# Nanobody design against a putative bacterial pterin-4-alpha-carbinolamine dehydratase

Target sequence: MNRLSPDEITLHMEQIHGWTRQGEALCKTYKLSGFPAAIAFVTQIGFLAEAAGHHPDIDIRYNKVTLTLTTHDAGGLTMKDFALAAAADEAMG

Starting nanobody, numbered sequentially along the chain: QVQLVETGGGLVQPGGSLRLSCTASGFEVIYYDITWYRQAPGKQRELVAVIRALTGRTNYTDSVRGRFTISRDNTKNMVYLQMNSLKPEDTAVYYCNVRFSKSWGQGTQVTVSS

Predicted structure:
């Protein structure tokens, strides 16, 4: 899996919403209606991540879930990161 | 050496069916939104169908909804367009591409005529 160029990152950032770049990672915090909803969302992300063979860092604080995505083996962002970011947004919708 | 190759086009009667194939090499289709487009003579290229990365959620332009089905086989690294109830206005060259790519293959001709 190839690390994306700055131009490619710019293009793919336009296709996801509410995600920020933090160094070599994508980060977004989702606010759910409550703790059970947060756990359900994380479970959904778990299934998507396993199917994709790519796993985010997940931080749960009551009703807030923060996802952090990077491709360690590539030393930066790849399409795996953007694909999972977009899929997480779809899971909320 | 990233490539998408379209196959499966041909001549078919109105009301008939045809399945197009898009074979990918140099990348894994599961991580990309893959789109079928078509271009009829004298017209601009138009979007036909999209399959979303990972989730496989699909979307279609109104004129083909209910008649065409986009699908993906990740183990073969292929994307398909099943075209049913074909009409003369579906006549076009069909292309598959990674969404937002400006690089196009040769396409595959679909002709719907009696």
């Amino acid at each position: 899996m190839n690390r994306l160029s700055p131009d490619e990152i710019t293009l793919h950032m336009e296709q996801i919403h509410g995600w920020t770049r933090q160094g070599e990672a994508l980060c977004k915090t989702y606010k759910l209606s409550g703790f059970p909803a947060a756990i359900a969302f994380v479970t959904q992300i778990g299934f998507l991540a396993e199917a994709a063979g790519h796993h985010p860092d997940i931080d749960i604080r009551y009703n807030k879930v923060t996802l952090t995505l990077t491709t360690h083996d590539a030393g930066g962002l790849t399409m795996k990161d953007f694909a999972l970011a977009a899929a997480a947004d779809e899971a909320m919708g | 050496q990233v490539q998408l190759v379209e196959t499966g086009g041909g001549l078919v009667q109105p009301g008939g069916s045809l399945r197009l194939s898009c074979t990918a090499s140099g990348f894994e289709v599961i991580y990309y939104d893959i789109t079928w487009y078509r271009q009829a003579p004298g017209k601009q290229r138009e979007l036909v169908a999209v399959i979303r990365a990972l989730t496989g959620r699909t979307n279609y332009t109104d004129s083909v909804r209910g008649r065409f089905t986009i699908s993906r086989d990740n183990t073969k690294n292929m994307v398909y367009l099943q075209m049913n109830s074909l009409k003369p206005e579906d006549t076009a060259v069909y292309y598959c591409n990674v969404r937002f790519s400006k690089s196009w293959g040769q396409g595959t001709q679909v002709t719907v005529s009696s």

All structures here are computed, and every statement about binding comes from assessing those predicted interfaces rather than from measurement.

## CDR3 and the target's L11, H12 and Q15, with CDR2 position 53

The first variant changes the binder's R to Y at position 99, in CDR3, where the arginine has no steady contact with the target. The change is expected to reduce affinity relative to the starting design. The tyrosine lies against the target's L11 and hydrogen bonds to H12, so new contacts alone are no guarantee of improvement. R99 stays.

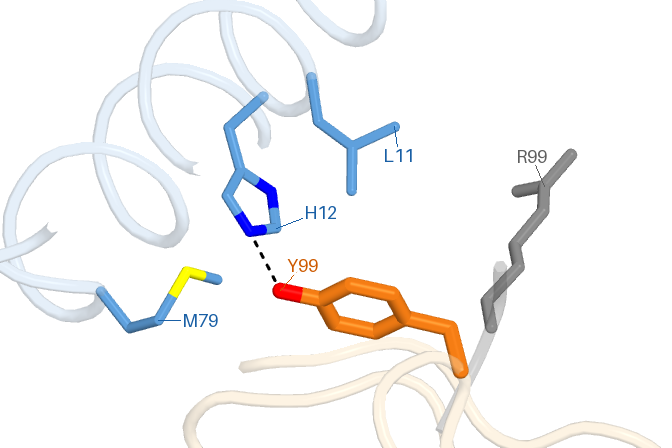
R to Y at position 99 beside L11, H12 and M79, with the old side chain in gray, the new one in orange and target residues in blue. Each close-up shows one of several predicted models, with close polar atoms joined by dashes; the text goes by what most predictions agree on, which may be fewer bonds.

In CDR2, A53 only grazes the target's A83. Changing A to G at position 53 is expected to reduce affinity sharply. The glycine has no steady contact, although the binder's Y31 now reaches A83 and its R99 reaches Q15. Losing the methyl group may leave a gap or make the loop too flexible, and the alanine is kept.

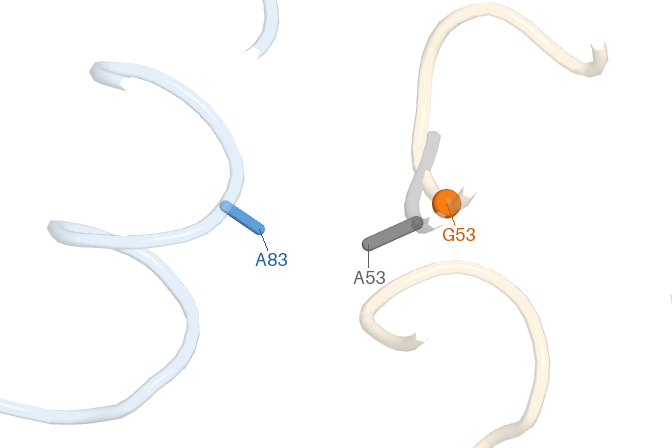
A to G at position 53, with the target's A83.

The next change is F to T at position 100, replacing a CDR3 ring that rests on the target's Q15. Expected affinity is about the same. The threonine touches L11 instead, which suggests that the ring contributes little in this setting. The starting design remains the best so far.

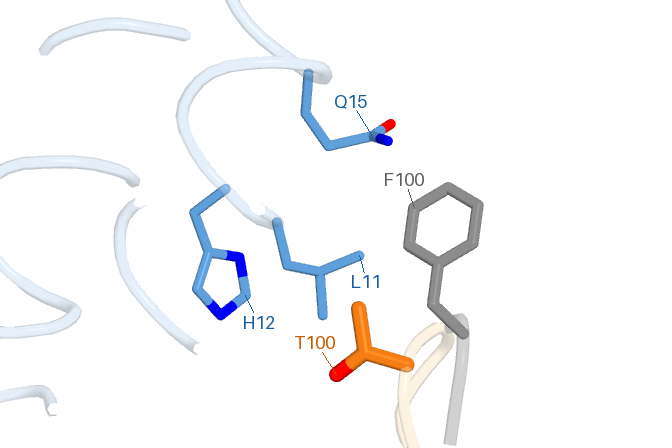
F to T at position 100, with the target's L11, H12 and Q15.

One variant combines I to L at position 30, in CDR1, with R to F at position 99. Neither original residue has a steady target contact. The pair is expected to enhance affinity, and both changes are carried forward.

L30 brushes the target's A51 and A52, while F99 lies across the helix bearing L11, H12 and Q15. The binder's Y31 gains A83, and its F100 shifts from Q15 to H12. A nonpolar ring covering that helix is a plausible source of the gain, but this variant cannot separate the two changes.

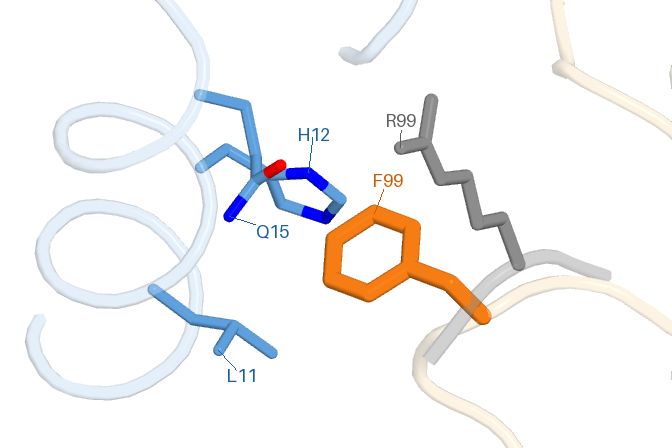
R to F at position 99, with the target's L11, H12 and Q15.

## CDR1, CDR2 and CDR3 along the target's helices

The binder's Y32 sits against the target's M79, and its R52 forms a salt bridge with E90. Changing Y to P at position 32 and R to L at position 52 is expected to reduce affinity greatly, and the prediction no longer places the nanobody reliably. Proline may distort CDR1, and leucine cannot pair with a carboxylate. Either could be responsible, and neither is kept.

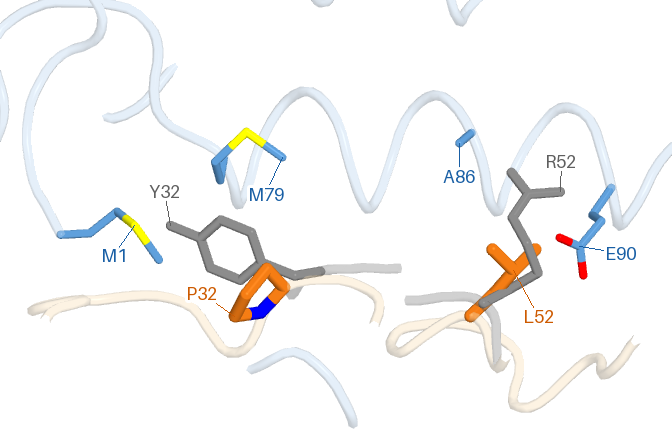
R to L at position 52 and Y to P at position 32, laid onto the earlier design's pose near the target's M1, M79, A86 and E90.

Y to S at position 31 replaces a CDR1 ring that touches the target's M1, K80 and A83 and hydrogen bonds to the backbone of A52. A large drop in affinity is expected, with no dependable binding arrangement. Serine retains a hydroxyl but has neither the reach nor the nonpolar surface of tyrosine, so the ring is probably an anchor. Y31 stays.

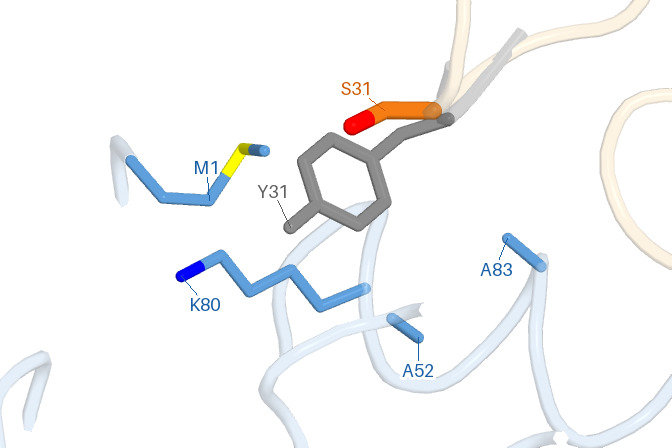
Y to S at position 31, laid onto the earlier design's pose near the target's M1, A52, K80 and A83.

Next come A to N at position 53 and F to W at position 100, where the old residues lightly touch the target's A83 and rest on H12, respectively. Together they are expected to reduce affinity substantially and are set aside. N53 meets A83 more fully, and W100 still lies on H12, so the contacts do not explain the loss. A polar amide beside alanine or an oversized indole could each be at fault.

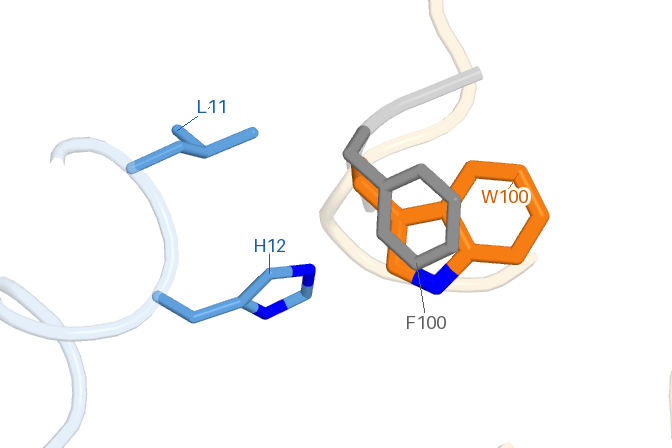
F to W at position 100, with the target's L11 and H12.

T55, in CDR2, contacts the target's A87 and E90 and hydrogen bonds to E90, while the binder's F99 covers L11, H12 and Q15. The variant with T to I at position 55 and F to Y at position 99 is expected to bind much more weakly than the best design so far, and is dropped.

I55 keeps the same neighbors but has no hydroxyl to offer the glutamate. Y99 gains a hydrogen bond to H12 and loses Q15, and the binder's F100 comes away from H12. Both sites may share the cost.

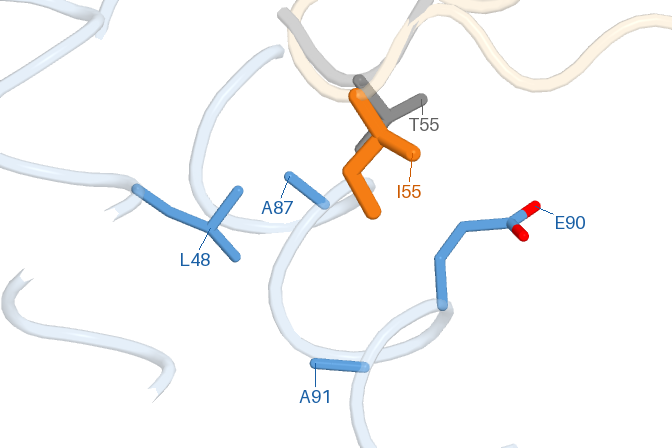
T to I at position 55, with the target's L48, A87, E90 and A91.

Both CDR3 rings are replaced by F to L at position 99 and F to M at position 100. The first spans the target's L11, H12 and Q15, and the second touches H12. Expected affinity is essentially unchanged. L99 contacts L11 and Q15, and M100 contacts L11, suggesting that aliphatic side chains can also cover this patch. The best design so far keeps its phenylalanines.

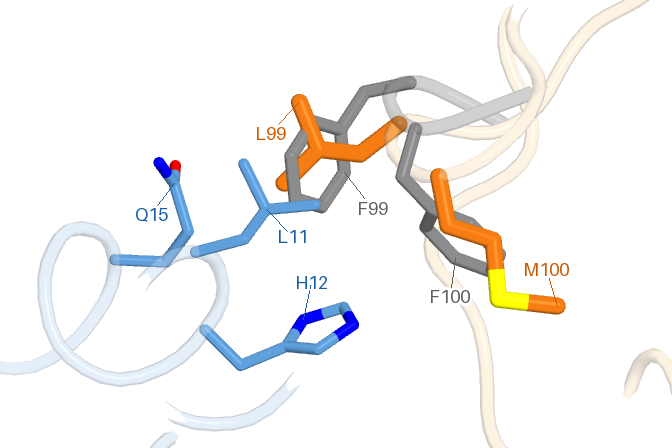
F to L at position 99 and F to M at position 100, with the target's L11, H12 and Q15.

Y to W at position 31 is paired with R to A at position 52. The tyrosine touches the target's M1, K80 and A83 and bonds to the A52 backbone, and the arginine pairs with E90. This combination is expected to reduce affinity and is not adopted.

W31 fills much the same site, touching M1, A52, K80 and A83 without the hydrogen bond. The binder's new alanine makes no steady contact. The lost salt bridge is a reasonable suspect, though the larger ring may also matter.

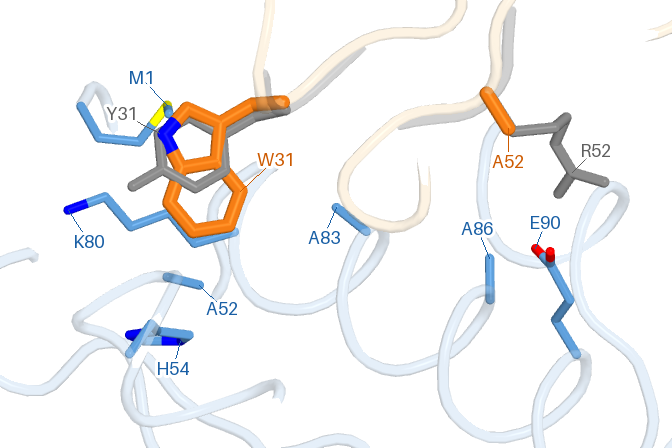
Y to W at position 31 and R to A at position 52, with target residues including M1, A52, K80, A83 and E90.

The binder's L54, in CDR2, sits on a nonpolar patch formed by the target's A52, A83, L84 and A87, and its Y32 touches M79. With Y to N at position 32 and L to R at position 54, affinity is expected to fall steeply, and the modelled placement becomes uncertain. Burying a charge among alanines and a leucine is likely to be costly, although the asparagine may contribute. Both changes are discarded.

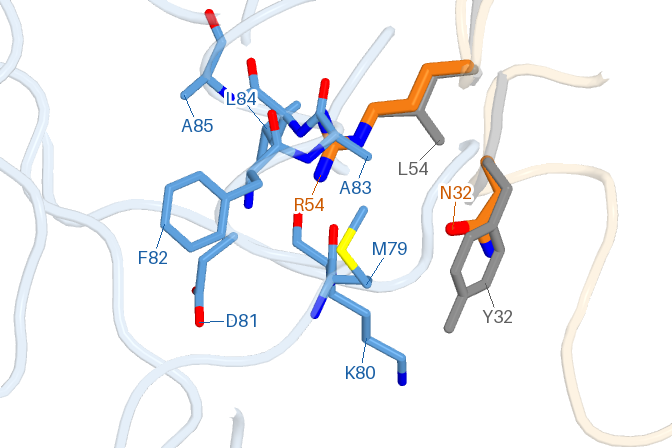
L to R at position 54 and Y to N at position 32, laid onto the earlier design's pose near target residues including M79, A83 and L84.

Another variant changes L to Y at position 30 and A to D at position 53. The old residues make only glancing contacts, the leucine with the target's A51 and A52 and the alanine with A83. The pair is expected to reduce affinity severely, with no reliable fit to the target, and is left behind. Light contact may mean little spare room, whether for a bulky ring or for a carboxylate facing a methyl group.

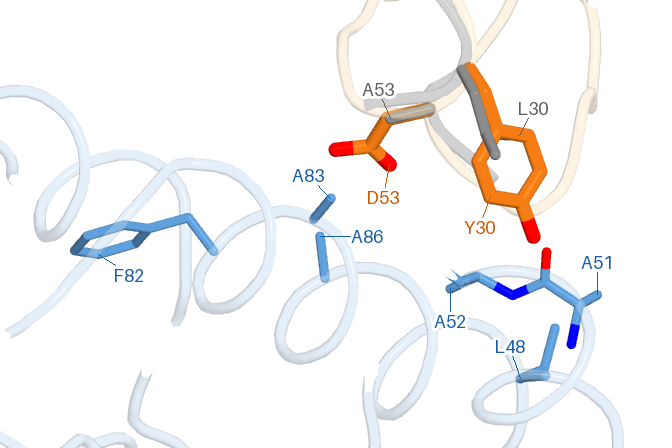
A to D at position 53 and L to Y at position 30, laid onto the earlier design's pose near target residues including A51, A52 and A83.

F to Y at position 99 now appears alone, adding a hydroxyl to the ring that covers the target's L11, H12 and Q15. It is expected to reduce affinity, so F99 stays. The tyrosine keeps L11 and H12 and hydrogen bonds to H12, but loses Q15. That bond perhaps fails to repay the cost of taking the hydroxyl out of water. The drop is smaller than when I55 accompanies Y99, which suggests that the binder's T55 matters too.

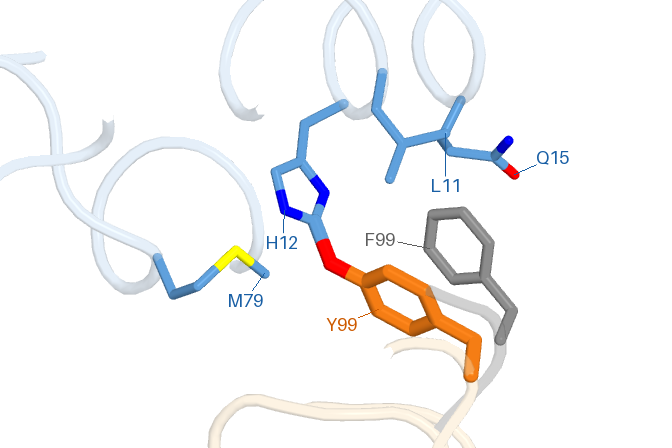
F to Y at position 99, with the target's L11, H12, Q15 and M79.

## The surface around the target's M79 and A83, and the neighboring CDR3 site

Y to F at position 31 comes together with L to I at position 54. The tyrosine contacts the target's M1, K80 and A83 and bonds to the A52 backbone, while the leucine covers A52, A83, L84 and A87. These changes are expected to enhance affinity, giving a new best design so far.

F31 touches M1, A52, K80 and A83 with no hydrogen bond. I54 retains the leucine's partners and also reaches L48. A closer nonpolar fit may explain the gain, but neither change can be credited alone.

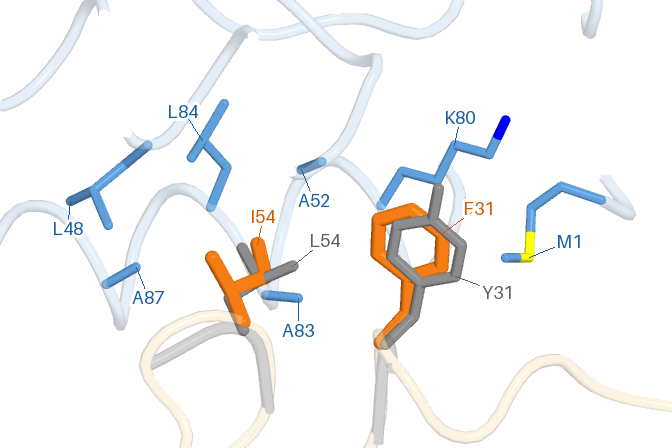
Y to F at position 31 and L to I at position 54, with the target's M1, L48, A52, K80, A83, L84 and A87.

F to D at position 31 puts a carboxylate where the ring meets the target's M1, A52, K80 and A83. The expected result is a major loss of affinity, and the complex cannot be modelled with confidence. Although K80 is positively charged, this site appears to need a broad nonpolar surface more than an opposite charge, consistent with the serine variant. F31 is retained.

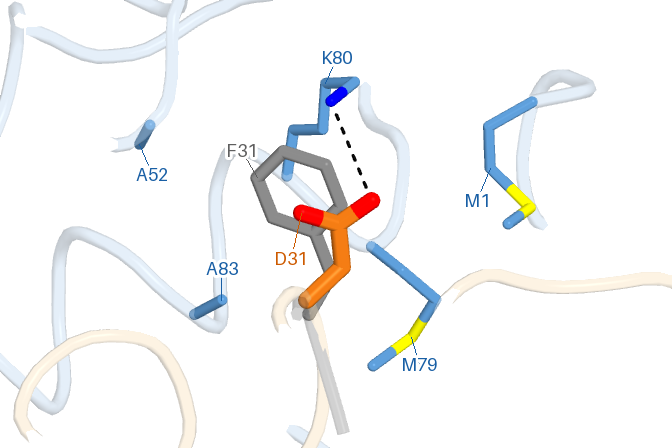
F to D at position 31, with the target's M1, A52, M79, K80 and A83.

The next variant has A to P at position 53 and F to G at position 100. The alanine skims the target's A83, and the phenylalanine at this stage touches L11 and H12. Little difference in affinity is expected, and the best design so far stands. P53 settles against A83, while G100 only just reaches L11. Compact, nonpolar proline seems acceptable and the ring dispensable here, though a gain at one site could mask a loss at the other.

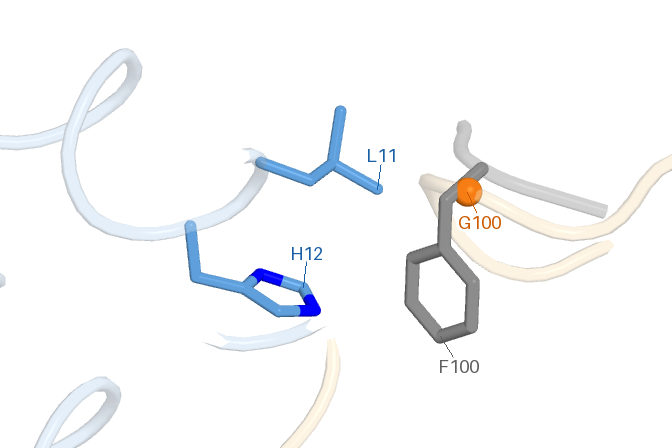
F to G at position 100, with the target's L11 and H12.

Y to T at position 32 shortens the CDR1 side chain that lies against the target's M79. This single change is expected to enhance affinity and is carried forward.

T32 still touches M79, and the binder's F27, F31 and F100 now join it, while F31 gives up A52 and F100 gives up L11. The smaller residue probably lets these rings close around the methionine. Small size may not be enough, since the proline and asparagine variants fare poorly, although each carries a second change.

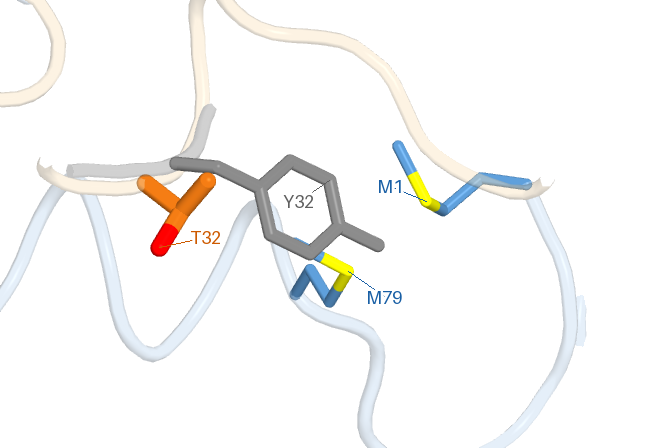
Y to T at position 32, with the target's M1 and M79.

With the binder's F100 now touching the target's H12 and M79, the next change is F to L at position 100. It is expected to reduce affinity markedly, and F100 stays.

L100 contacts L11 and H12 but misses M79. The binder's F27 and T32 also lose M79, and its F99 loses L11. Threonine, methionine and glycine appear tolerable at position 100 in designs containing Y32, so the ring seems to become important once it helps enclose M79.

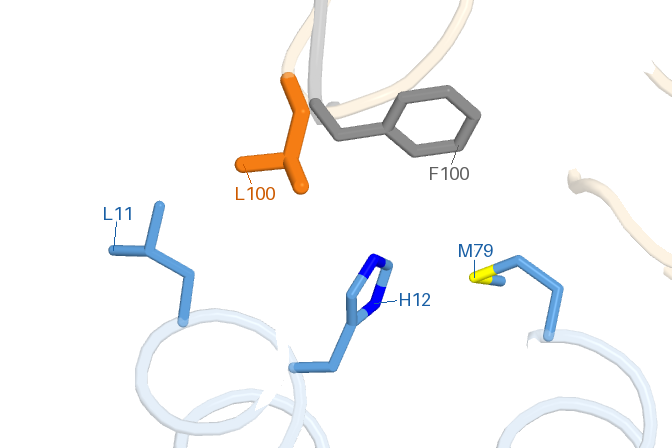
F to L at position 100, with the target's L11, H12 and M79.

L to I at position 30 and F to Y at position 31 restore two starting residues. The leucine brushes the target's A52, and the phenylalanine contacts M1, M79, K80 and A83. Affinity is expected to stay about level, so L30 and F31 remain.

I30 lightly touches A51 and A52. Y31 keeps the ring's partners, adds A52 and regains the hydrogen bond to its backbone. Either pair seems to serve, which indirectly points to F99 and I54 as the sources of the earlier paired gains.

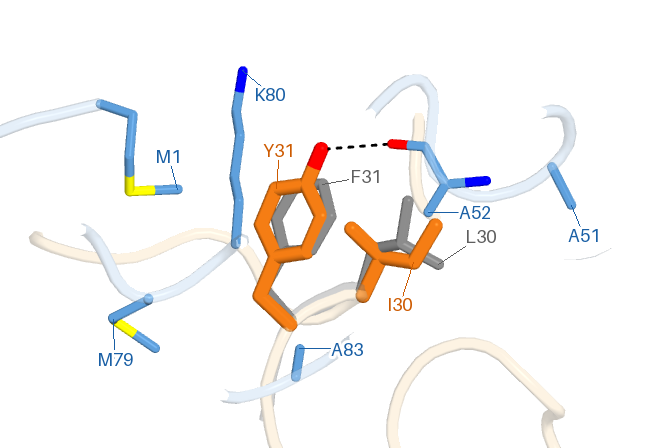
F to Y at position 31 and L to I at position 30, with the target's M1, A51, A52, M79, K80 and A83.

## The whole interface

The best design overall carries I to L at position 30, Y to F at position 31, Y to T at position 32, L to I at position 54 and R to F at position 99. Its interface is predicted with confidence, and it is expected to bind much more strongly than the starting nanobody.

Final sequence: QVQLVETGGGLVQPGGSLRLSCTASGFEVLFTDITWYRQAPGKQRELVAVIRAITGRTNYTDSVRGRFTISRDNTKNMVYLQMNSLKPEDTAVYYCNVFFSKSWGQGTQVTVSS

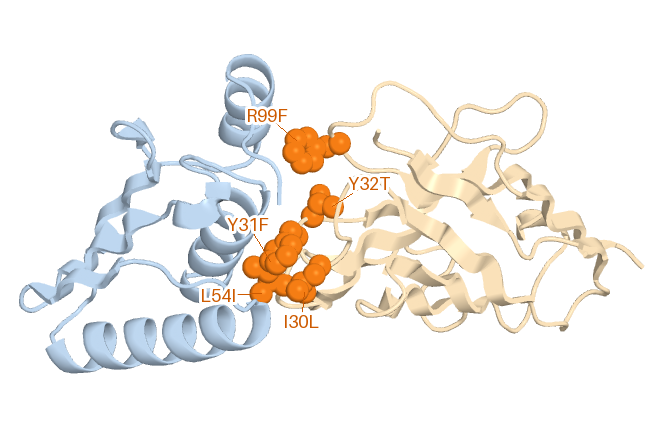
The final complex, with the target in pale blue, the binder in pale orange and side chains that differ from the start as orange spheres.

The predictions favor a mostly nonpolar interface with a polar edge. Binder position 31 needs a ring, F or Y, against the target's M1, M79, K80 and A83. Threonine at position 32 appears to let the binder's F27, F31 and F100 gather around M79, and in that arrangement position 100 is best kept as phenylalanine.

Binder position 54 suits a branched nonpolar side chain over the target's A52, A83, L84 and A87, with a compact nonpolar neighbor, A or possibly P, at position 53. At position 99, phenylalanine covers the target's L11, H12 and Q15, and leucine may also serve.

At the polar edge, the target's E90 takes a hydrogen bond from the binder's T55 and a salt bridge from R57. The binder's R52 pairs with E90 in earlier designs and is prudent to keep, although it is never changed alone and has no steady contact in the final model.

The predictions argue against serine or aspartate at binder position 31, glycine at 53, tyrosine at 99, and leucine at 100 alongside T32. On the less direct evidence of paired changes, they also disfavor polar or charged residues at positions 53 and 54 and the removal of a polar partner for the target's E90.